User: What is the target here, and what does the binder start as?

Expert: The target is Nu1, the small subunit of a phage terminase, the machinery that packages DNA into the viral head. This sequence comes from Roseobacteraceae and may be only one domain. The binder is a 64-residue minibinder.
Target sequence: MEEIARLLKLTPRRVQQLAEEGVIPKSARGKYKITEAVQGYIGYLQTKVQAPQGESKNALNEARVRKTVAEAEIAEMEAAKMRGDLVDADEMREALGVVVSEIRANLLRNVPTRIASRAKSERKESAIKAIAKDEISLSLRRLSETDPNDLVGVS
Starting binder: MEDFELPFDPEALRGLTPREALRAAHDFTIYNLLALVDGEYTPEEVRRRLRALRRAMFAYRPRR

Predicted structure:
Amino acid sequence: MEEIARLLKLTPRRVQQLAEEGVIPKSARGKYKITEAVQGYIGYLQTKVQAPQGESKNALNEARVRKTVAEAEIAEMEAAKMRGDLVDADEMREALGVVVSEIRANLLRNVPTRIASRAKSERKESAIKAIAKDEISLSLRRLSETDPNDLVGVS
Amino acid sequence: MEDFELPFDPEALRGLTPREALRAAHDFTIYNLLALVDGEYTPEEVRRRLRALRRAMFAYRPRR
Repeated sequence: MEEIARLLKLTPRRVQQLAEEGVIPKSARGKYKITEAVQGYIGYLQTKVQAPQGESKNALNEARVRKTVAEAEIAEMEAAKMRGDLVDADEMREALGVVVSEIRANLLRNVPTRIASRAKSERKESAIKAIAKDEISLSLRRLSETDPNDLVGVS
Repeated sequence: MEDFELPFDPEALRGLTPREALRAAHDFTIYNLLALVDGEYTPEEVRRRLRALRRAMFAYRPRR
């Protein structure tokens, strides 16, 4: 809630009010998905500023609409940084780091030993290179069959 | 954009769950490493592709 209130430049109480009005959807345990909250609030703001108006007042309303749209776009940009995607993106960045580390560990765990075992009876550099390429490729293909979500527990 | 300037379609993450997105990133990373080993991609090309993946996953910002 505090992240959403800060992102939207609203008090936490105001965020709760909007959630009670159905503008901002609540997720389980009263938590909010940032993307849904931003989209709900943008929609709410758009309905507030689109009332028909006279023509000279129209110029002032256009300026207000442009300001409101710009503020909503800034909030959407901040939501993109923090959105369920950015909250998920930070988790996903950490998860990608785990995936990369697992790839490295898998390649280092057995591949050098398997290359050495197969290559010790070879005399040609080209045959040794082929063995190394084969063992590395086999390890990567086997790793591609692993579900990375099992590695990091992402639901 | 036709496709090949970005290692995967930037729209590919749109609508995916976190689990699906991580799986796509994992598969893409391994695919590029296999292509590197096979000589299909140069190291510079793989680096560019994986850098684009990282941008799509990390602090992807609205257009600058």

User: Which part of the target does the binder sit on?

Expert: A mostly helical surface. Target residues A95, V99, I103, L140 and L143 give it an oily stretch, with P148, N149 and V152 alongside and charged residues such as R93, K133, R141 and D147 around it. The binder's helix 1 lies along most of this, and its helix 2 reaches the target's M92 and R93. Nothing here has been tested at the bench: the structures and every effect on binding are a model's predictions.

User: Start with I30→W. I30, on helix 1, packs against the target's L140, L143 and S144. Does I30→W improve complementarity at the interface with the target?

Expert: No, predicted binding worsens, and by a lot. The starting design stays the incumbent. The model can't place W30 with confidence, so its new contacts can't be described. Tryptophan is much larger than isoleucine, and probably too big for this spot.

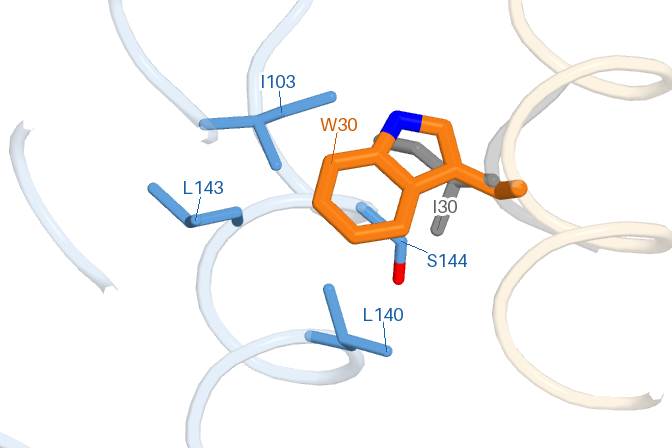
I30→W, with the old side chain in gray, the new one in orange and the target's I103, L140, L143 and S144 in blue. Here and below, any dashes link polar atoms that lie close in one sampled model; the text counts only contacts that most of the models share.

User: Next, H26→Y. H26 packs on the target's V99, S144 and P148, and its side chain hydrogen-bonds to the backbone of L143. What is the expected binding outcome?

Expert: Probably improved binding, so this mutant becomes the incumbent. Y26 keeps the hydrogen bond to L143's backbone and still packs on V99 and P148. It gives up S144 but adds I103 and L143. A likely reason is that tyrosine's larger aromatic ring covers more of the oily surface while its hydroxyl keeps some polarity.

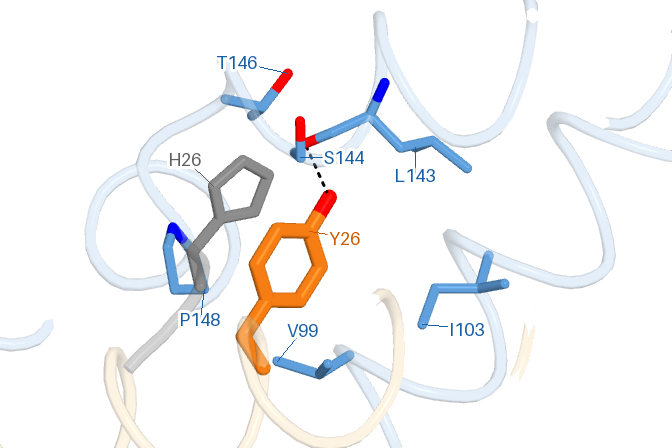
H26→Y beside the target's V99, I103, L143, S144, T146 and P148.

User: Now a double, R19→K/Y26→T. R19 forms a salt bridge with the target's D147, hydrogen-bonds through its backbone to N149 and through its side chain to V154's backbone, and packs on N149 and S155. Y26 has the contacts you just gave. If you tried both in the binder, what outcome for binding would you anticipate?

Expert: A predicted decline, so the incumbent stays. K19 keeps only its backbone hydrogen bond to N149 and its packing there. T26 still touches V99 and P148 but loses I103, L143 and the hydrogen bond, and the binder's I30 loses I103. The smaller threonine may leave the oily surface less covered, though this pair alone can't say which change does the harm.

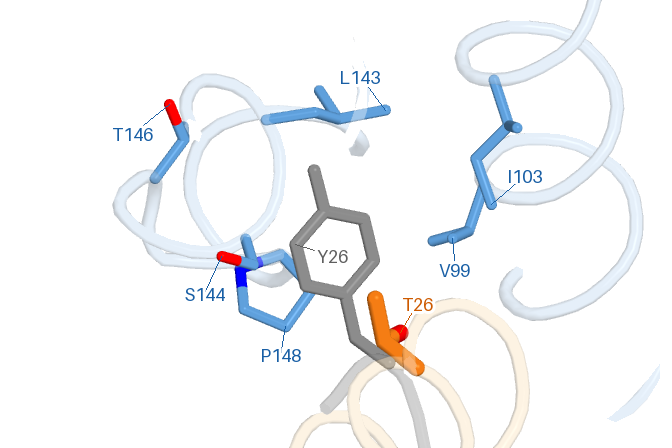
Y26→T beside the target's V99, I103, L143, S144, T146 and P148.

User: Over to helix 2, with F58→D. F58 packs on the target's R93. After F58→D, does the binder bind the target more or less avidly?

Expert: Apparently neither; predicted binding looks about the same, and the incumbent stays. D58 swaps the packing for a salt bridge with R93. The gain in charge pairing may roughly offset the loss of an oily side chain.

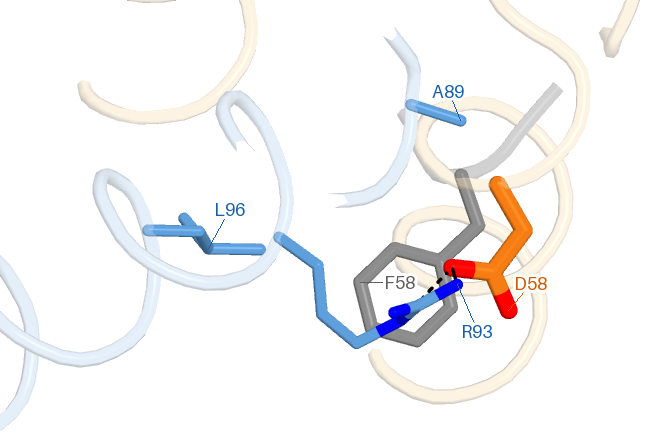
F58→D beside the target's A89, R93 and L96.

User: What about L34→Y? L34 packs on the target's S137, L140 and R141. Would it be possible for you to tell me how binding shifts, if at all?

Expert: It is predicted to shift downward, so this mutant is set aside. Y34 keeps L140 and gains a side-chain hydrogen bond to R141's backbone, but its packing on S137 and R141 goes. Nearby, the binder's I30 loses L140 and R19 loses its hydrogen bond to V154's backbone, while V37 gains I136. Tyrosine is bulkier than leucine and may disturb its neighbors.

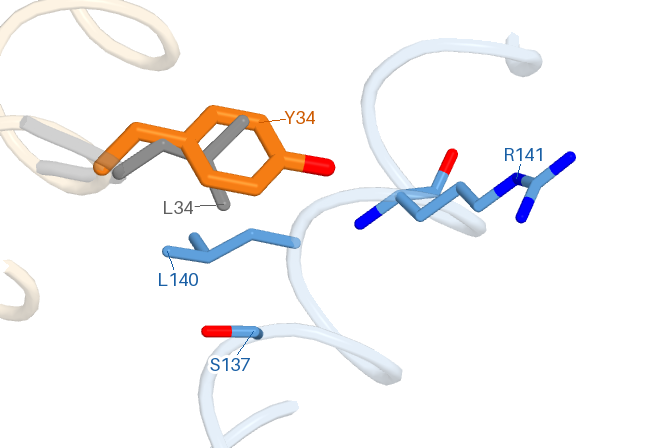
L34→Y beside the target's S137, L140 and R141.

User: And T29→D? T29 only grazes the target's I103. Is the effect on affinity positive, negative, or null?

Expert: Null, by the prediction, and the incumbent stays. D29 makes only slight contact with V99, and the binder's Y60 stops packing on M92. A side chain with so little contact probably has little to win or lose.

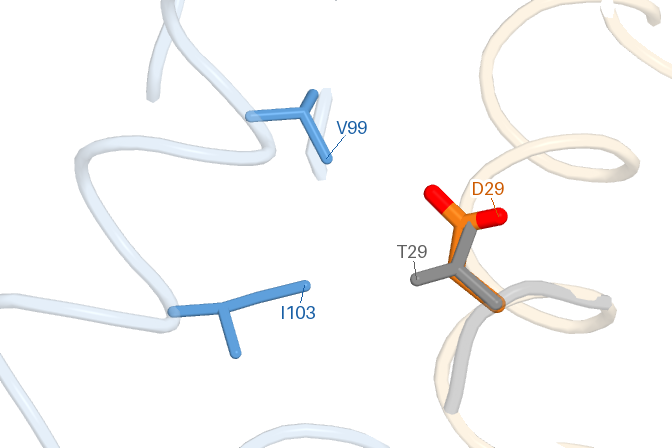
T29→D beside the target's V99 and I103.

User: Take R19→K by itself, then. The incumbent's R19 still has its salt bridge to D147, its hydrogen bonds to N149 and V154's backbone, and its packing on N149 and S155. Does R19→K improve complementarity?

Expert: No, predicted binding is about unchanged, and the incumbent stays. K19 loses the salt bridge and the side-chain hydrogen bond, yet keeps the backbone hydrogen bond to N149 and packs on N149 and V154. The binder's F58 also picks up L96. Since lysine is tolerated alone, the earlier double's decline more likely traces to Y26→T.

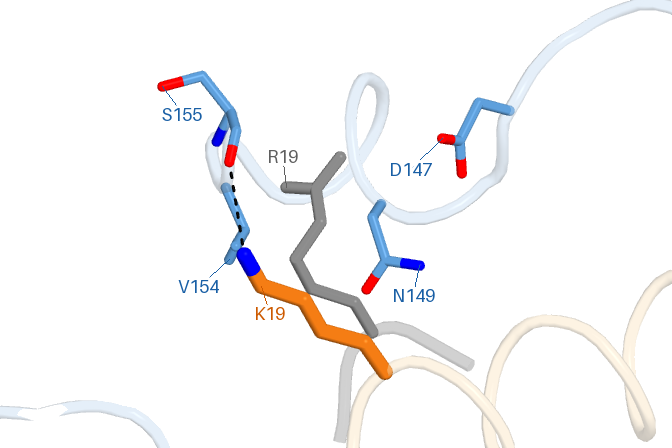
R19→K beside the target's D147, N149, V154 and S155.

User: Another double, R54→E/F58→Y. R54 packs on the target's L96, and F58 on R93. What is the expected binding outcome?

Expert: Probably unchanged binding, with the incumbent kept. E54 holds no steady contact with the target, while Y58 still packs on R93. Tyrosine is an aromatic ring much like phenylalanine's, which may be why so little moves.

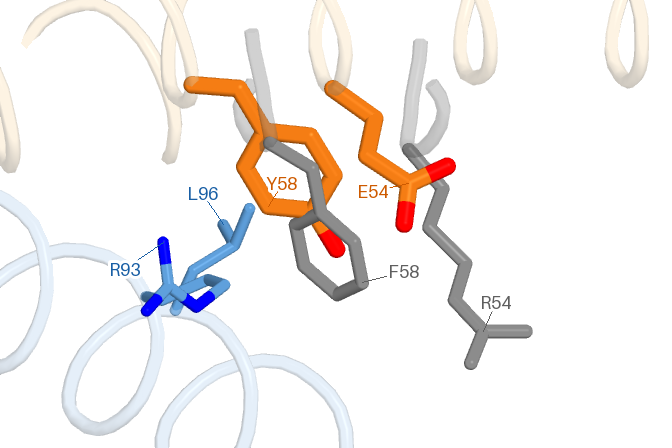
R54→E and F58→Y beside the target's R93 and L96.

User: Here's a bulky pair, L33→W/D38→F. L33 packs on the target's L140, and D38 just brushes K133 and S137. If you tried both, what outcome would you anticipate?

Expert: A large predicted decline, so the incumbent stays. Neither new side chain is placed with confidence, which leaves no contacts to read. Two large aromatic residues may be more than this stretch can hold, but the two changes can't be told apart.

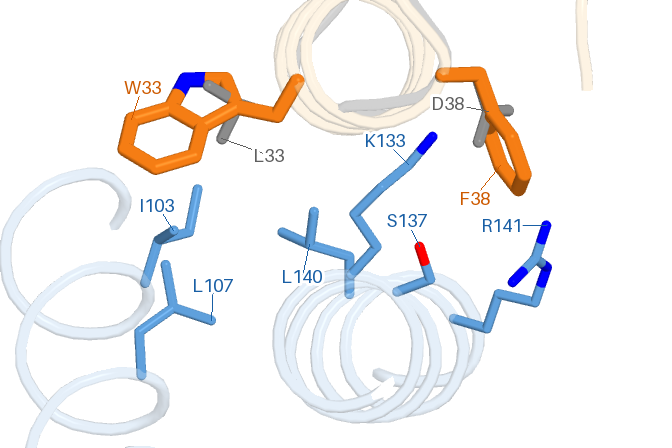
L33→W and D38→F, laid onto the earlier pose, beside the target's I103, L107, K133, S137, L140 and R141.

User: Back to position 19, with R19→H. The arginine has the same salt bridge, hydrogen bonds and packing as before. After this change, does the binder bind more or less avidly?

Expert: Apparently neither; the prediction is about level, and the incumbent stays. H19 behaves like K19: the salt bridge and side-chain hydrogen bond go, while the backbone hydrogen bond to N149 and packing on N149 and V154 remain. Those remaining contacts may be enough here.

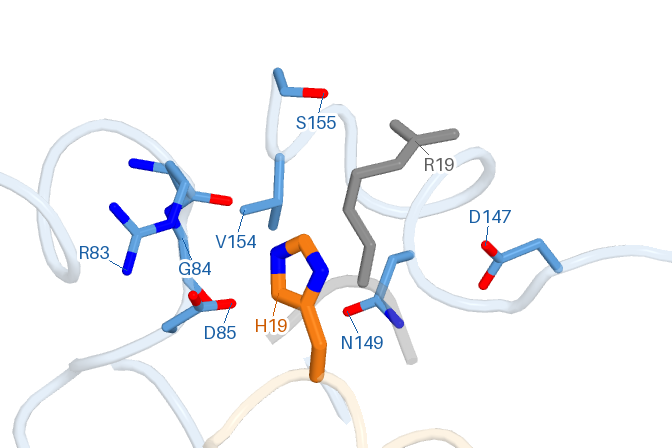
R19→H beside the target's R83, G84, D85, D147, N149, V154 and S155.

User: Now P18→Y/E45→Q. P18 packs on the target's V87; E45 has no steady contact with the target. Would it be possible for you to tell me how binding shifts, if at all?

Expert: It is predicted to shift upward, and this double mutant becomes the incumbent. Y18 packs on M92 as well as V87, while Q45 still touches nothing steadily. The whole pose moves: the binder's P62 now packs on M92 and pairs backbone to backbone with V87, R64 does the same with D85, and Y60 lets go of M92. The larger aromatic ring at 18 is the likelier source of the gain, though the changes aren't separated.

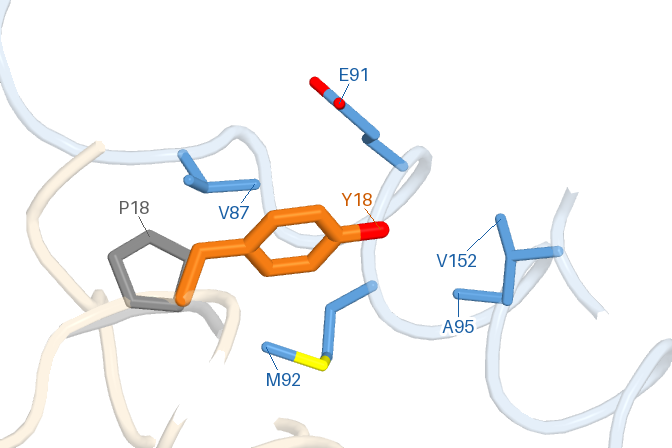
P18→Y, with the old binder laid onto the new pose, beside the target's V87, E91, M92, A95 and V152.

User: On that background, R14→I/L22→K. R14 forms a salt bridge with the target's E73, and L22 packs on P148, N149 and V152. Is the effect on affinity positive, negative, or null?

Expert: Negative, and strongly so in the prediction; the incumbent stays. I14 has no steady contact, and K22 packs on A95 and V98 instead. The pose shifts again, costing R19's salt bridge and P62's contacts with V87 and M92. A charged lysine probably suits the oily patch under position 22 poorly, but losing R14 could also contribute.

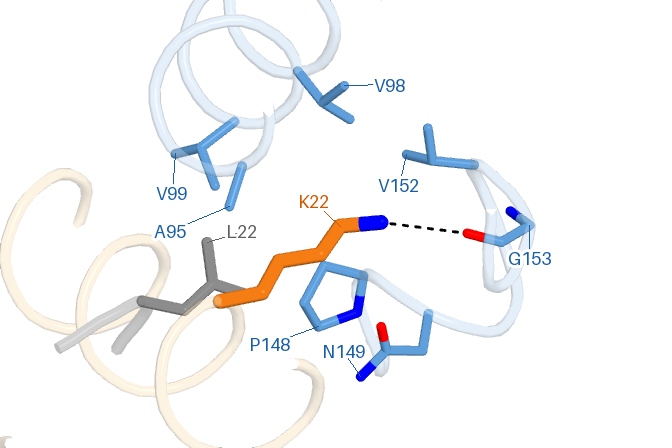
L22→K beside the target's A95, V98, V99, P148, N149, V152 and G153.

User: Try F58→L, with F58 still packing on the target's R93. Does it improve complementarity at the interface?

Expert: Yes, predicted binding improves by a wide margin, and this mutant is the new incumbent. L58 packs on M92 as well as R93. Elsewhere in the binder, R61 gains D88, and L22 trades P148 for A95. Leucine is oily but smaller than phenylalanine, and may fit better beside M92.

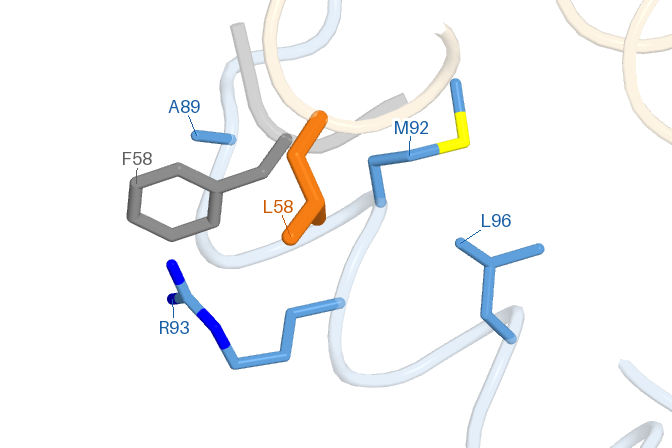
F58→L beside the target's A89, M92, R93 and L96.

User: Then V37→F/L58→E. V37 packs on the target's K133 and I136, and L58 on M92 and R93. What is the expected binding outcome?

Expert: Probably much diminished binding, so the incumbent stays. F37 packs on I136 and L140 but leaves K133; E58 keeps R93 and loses M92. Putting a charge where an oily side chain met M92 is a plausible cause, but the pair doesn't show how much each change costs.

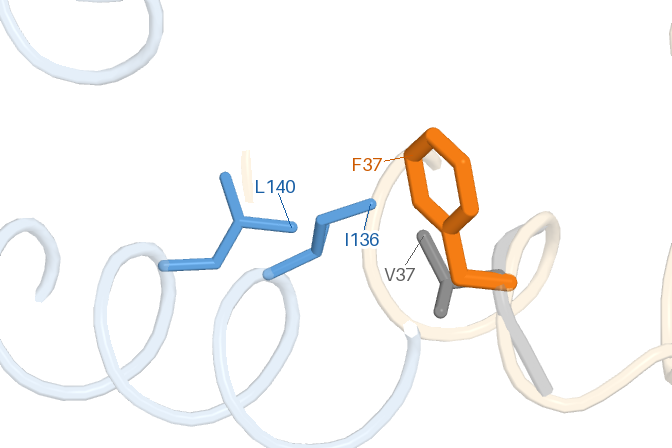
V37→F, with the old binder laid onto the new pose, beside the target's I136 and L140.

User: How about L22→Q alone? L22 now packs on the target's A95, N149 and V152. If you tried it, what outcome would you anticipate?

Expert: A steep predicted decline; the incumbent stays. Q22 packs on A95 and hydrogen-bonds to its backbone, but N149 and V152 are lost. The binder's R19 also loses its salt bridge and its hydrogen bond to N149, and Y18 loses V154. Polar glutamine seems a poor replacement for leucine against this oily patch.

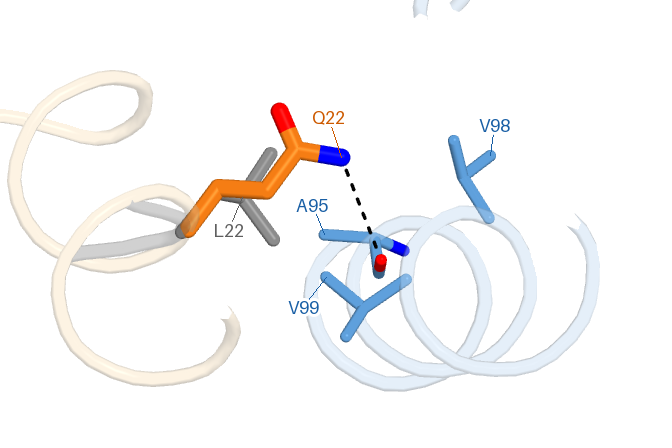
L22→Q, with the old binder laid onto the new pose, beside the target's A95, V98 and V99.

User: Next, A25→Q/L34→M. A25 barely meets the target's L96, while L34 packs on S137, L140 and R141. After both, does the binder bind more or less avidly?

Expert: Neither, it seems; predicted binding is about the same, and the incumbent stays. Q25 now packs on L96, and the binder's Y26 gains T146, but M34 keeps only L140. Methionine is still oily and flexible, which may soften the loss, or the two changes may offset each other.

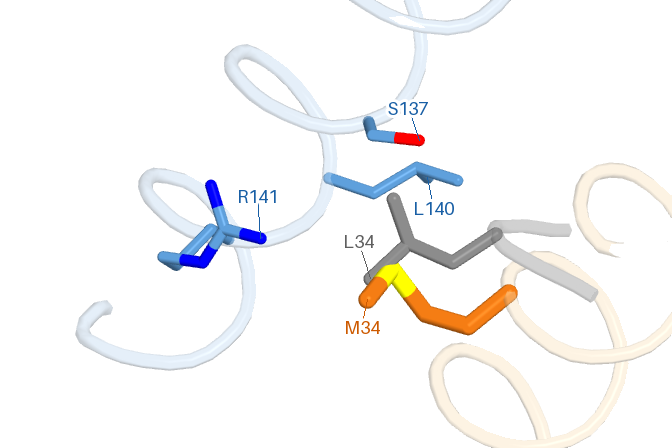
L34→M beside the target's S137, L140 and R141.

User: Return to 58 with L58→S. The leucine packs on the target's M92 and R93. Would it be possible for you to tell me how binding shifts, if at all?

Expert: It is predicted to shift downward, so L58 stays in the incumbent. S58 has only faint contact with A89 and R93. The binder's R61 loses D88 and I30 loses I103, although L22 and Y26 pick up some packing. Serine is probably too small and polar to replace leucine here.

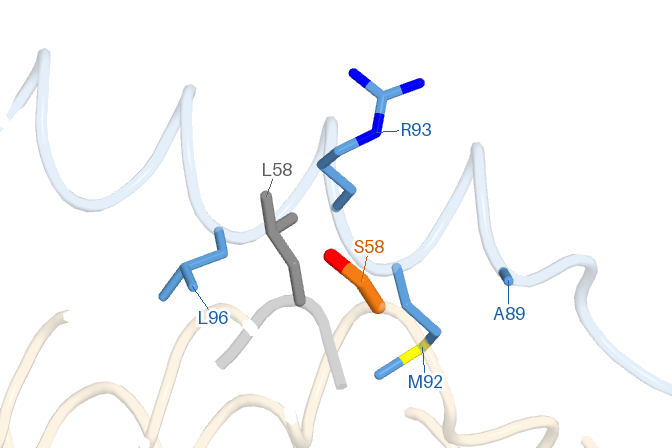
L58→S beside the target's A89, M92, R93 and L96.

User: And Y60→M? Y60 touches the target's V87 and M92 only lightly. Is the effect on affinity positive, negative, or null?

Expert: Null, by the prediction, and the incumbent stays. M60 packs more firmly on M92, yet nothing comes of it. The contacts don't explain why.

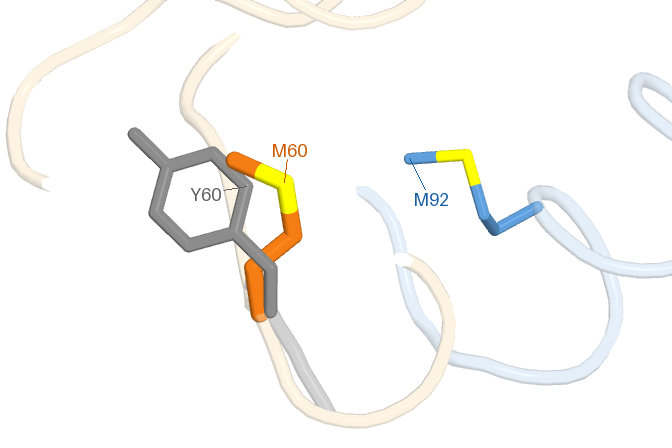
Y60→M, with the old binder laid onto the new pose, beside the target's M92.

User: Consider R19→V/L34→I. R19 has its salt bridge to the target's D147, a backbone hydrogen bond to N149, packing there, and side-chain hydrogen bonds to the backbones of V154 and S155. L34 packs on S137, L140 and R141. Does this double improve complementarity?

Expert: No, predicted binding worsens, and the incumbent stays. V19 keeps only its N149 contacts, and I34 only L140. Valine can't supply arginine's charge or polar reach, but K19 and H19 also lost the salt bridge without a clear cost, so the contacts don't settle which change matters.

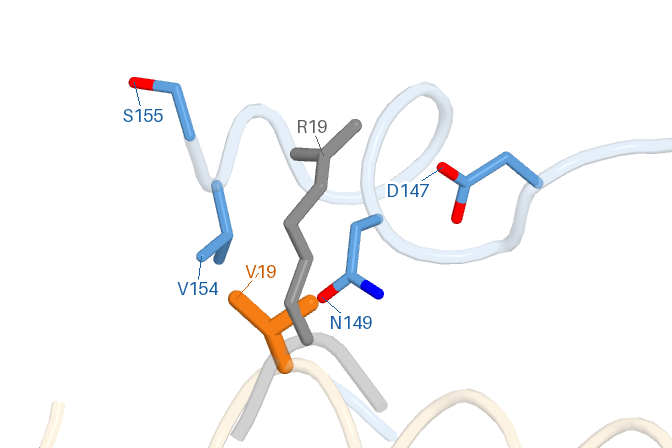
R19→V beside the target's D147, N149, V154 and S155.

User: So which design comes out best overall?

Expert: The one carrying H26→Y, P18→Y/E45→Q and F58→L. It is predicted to bind far better than the starting design.
Best design: MEDFELPFDPEALRGLTYREALRAAYDFTIYNLLALVDGEYTPEQVRRRLRALRRAMLAYRPRR

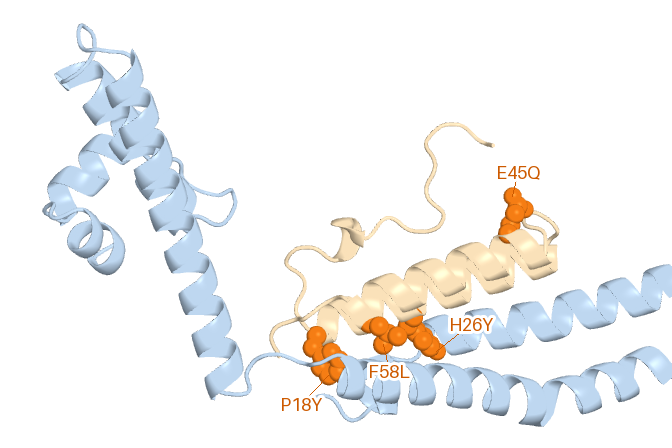
The whole complex, with the target in pale blue, the binder in pale orange, and the side chains that differ from the start as orange spheres.

User: What does this target want from a binder?

Expert: The predictions favor an oily helix 1 with side chains of the right size. Position 22 needs leucine against the target's A95, N149 and V152; glutamine alone is costly there, and lysine fares badly too, though alongside R14→I. Position 26 favors tyrosine, which packs on V99, I103 and L143 and hydrogen-bonds to L143's backbone. Keep isoleucine at 30, since tryptophan looks far too large, and be wary of tryptophan at 33, tested only together with D38→F.

At 34, leucine is the safe choice: tyrosine is worse, methionine passes in a pair, and isoleucine appears only in a losing pair. Position 18 seems to welcome tyrosine near V87 and M92, with the small doubt that E45→Q came along.

On helix 2, position 58 favors leucine against M92 and R93. Serine is worse, and glutamate belongs to a pair that fails badly. Aspartate and tyrosine, the latter in a pair, merely matched the earlier phenylalanine.

Position 19 is more forgiving: lysine and histidine do about as well as arginine, while valine remains in doubt because it came with L34→I. Single changes at 29 and 60 hardly matter. Above all, avoid putting polar or charged groups on the oily patch at 22, or oversized rings where helix 1 sits close.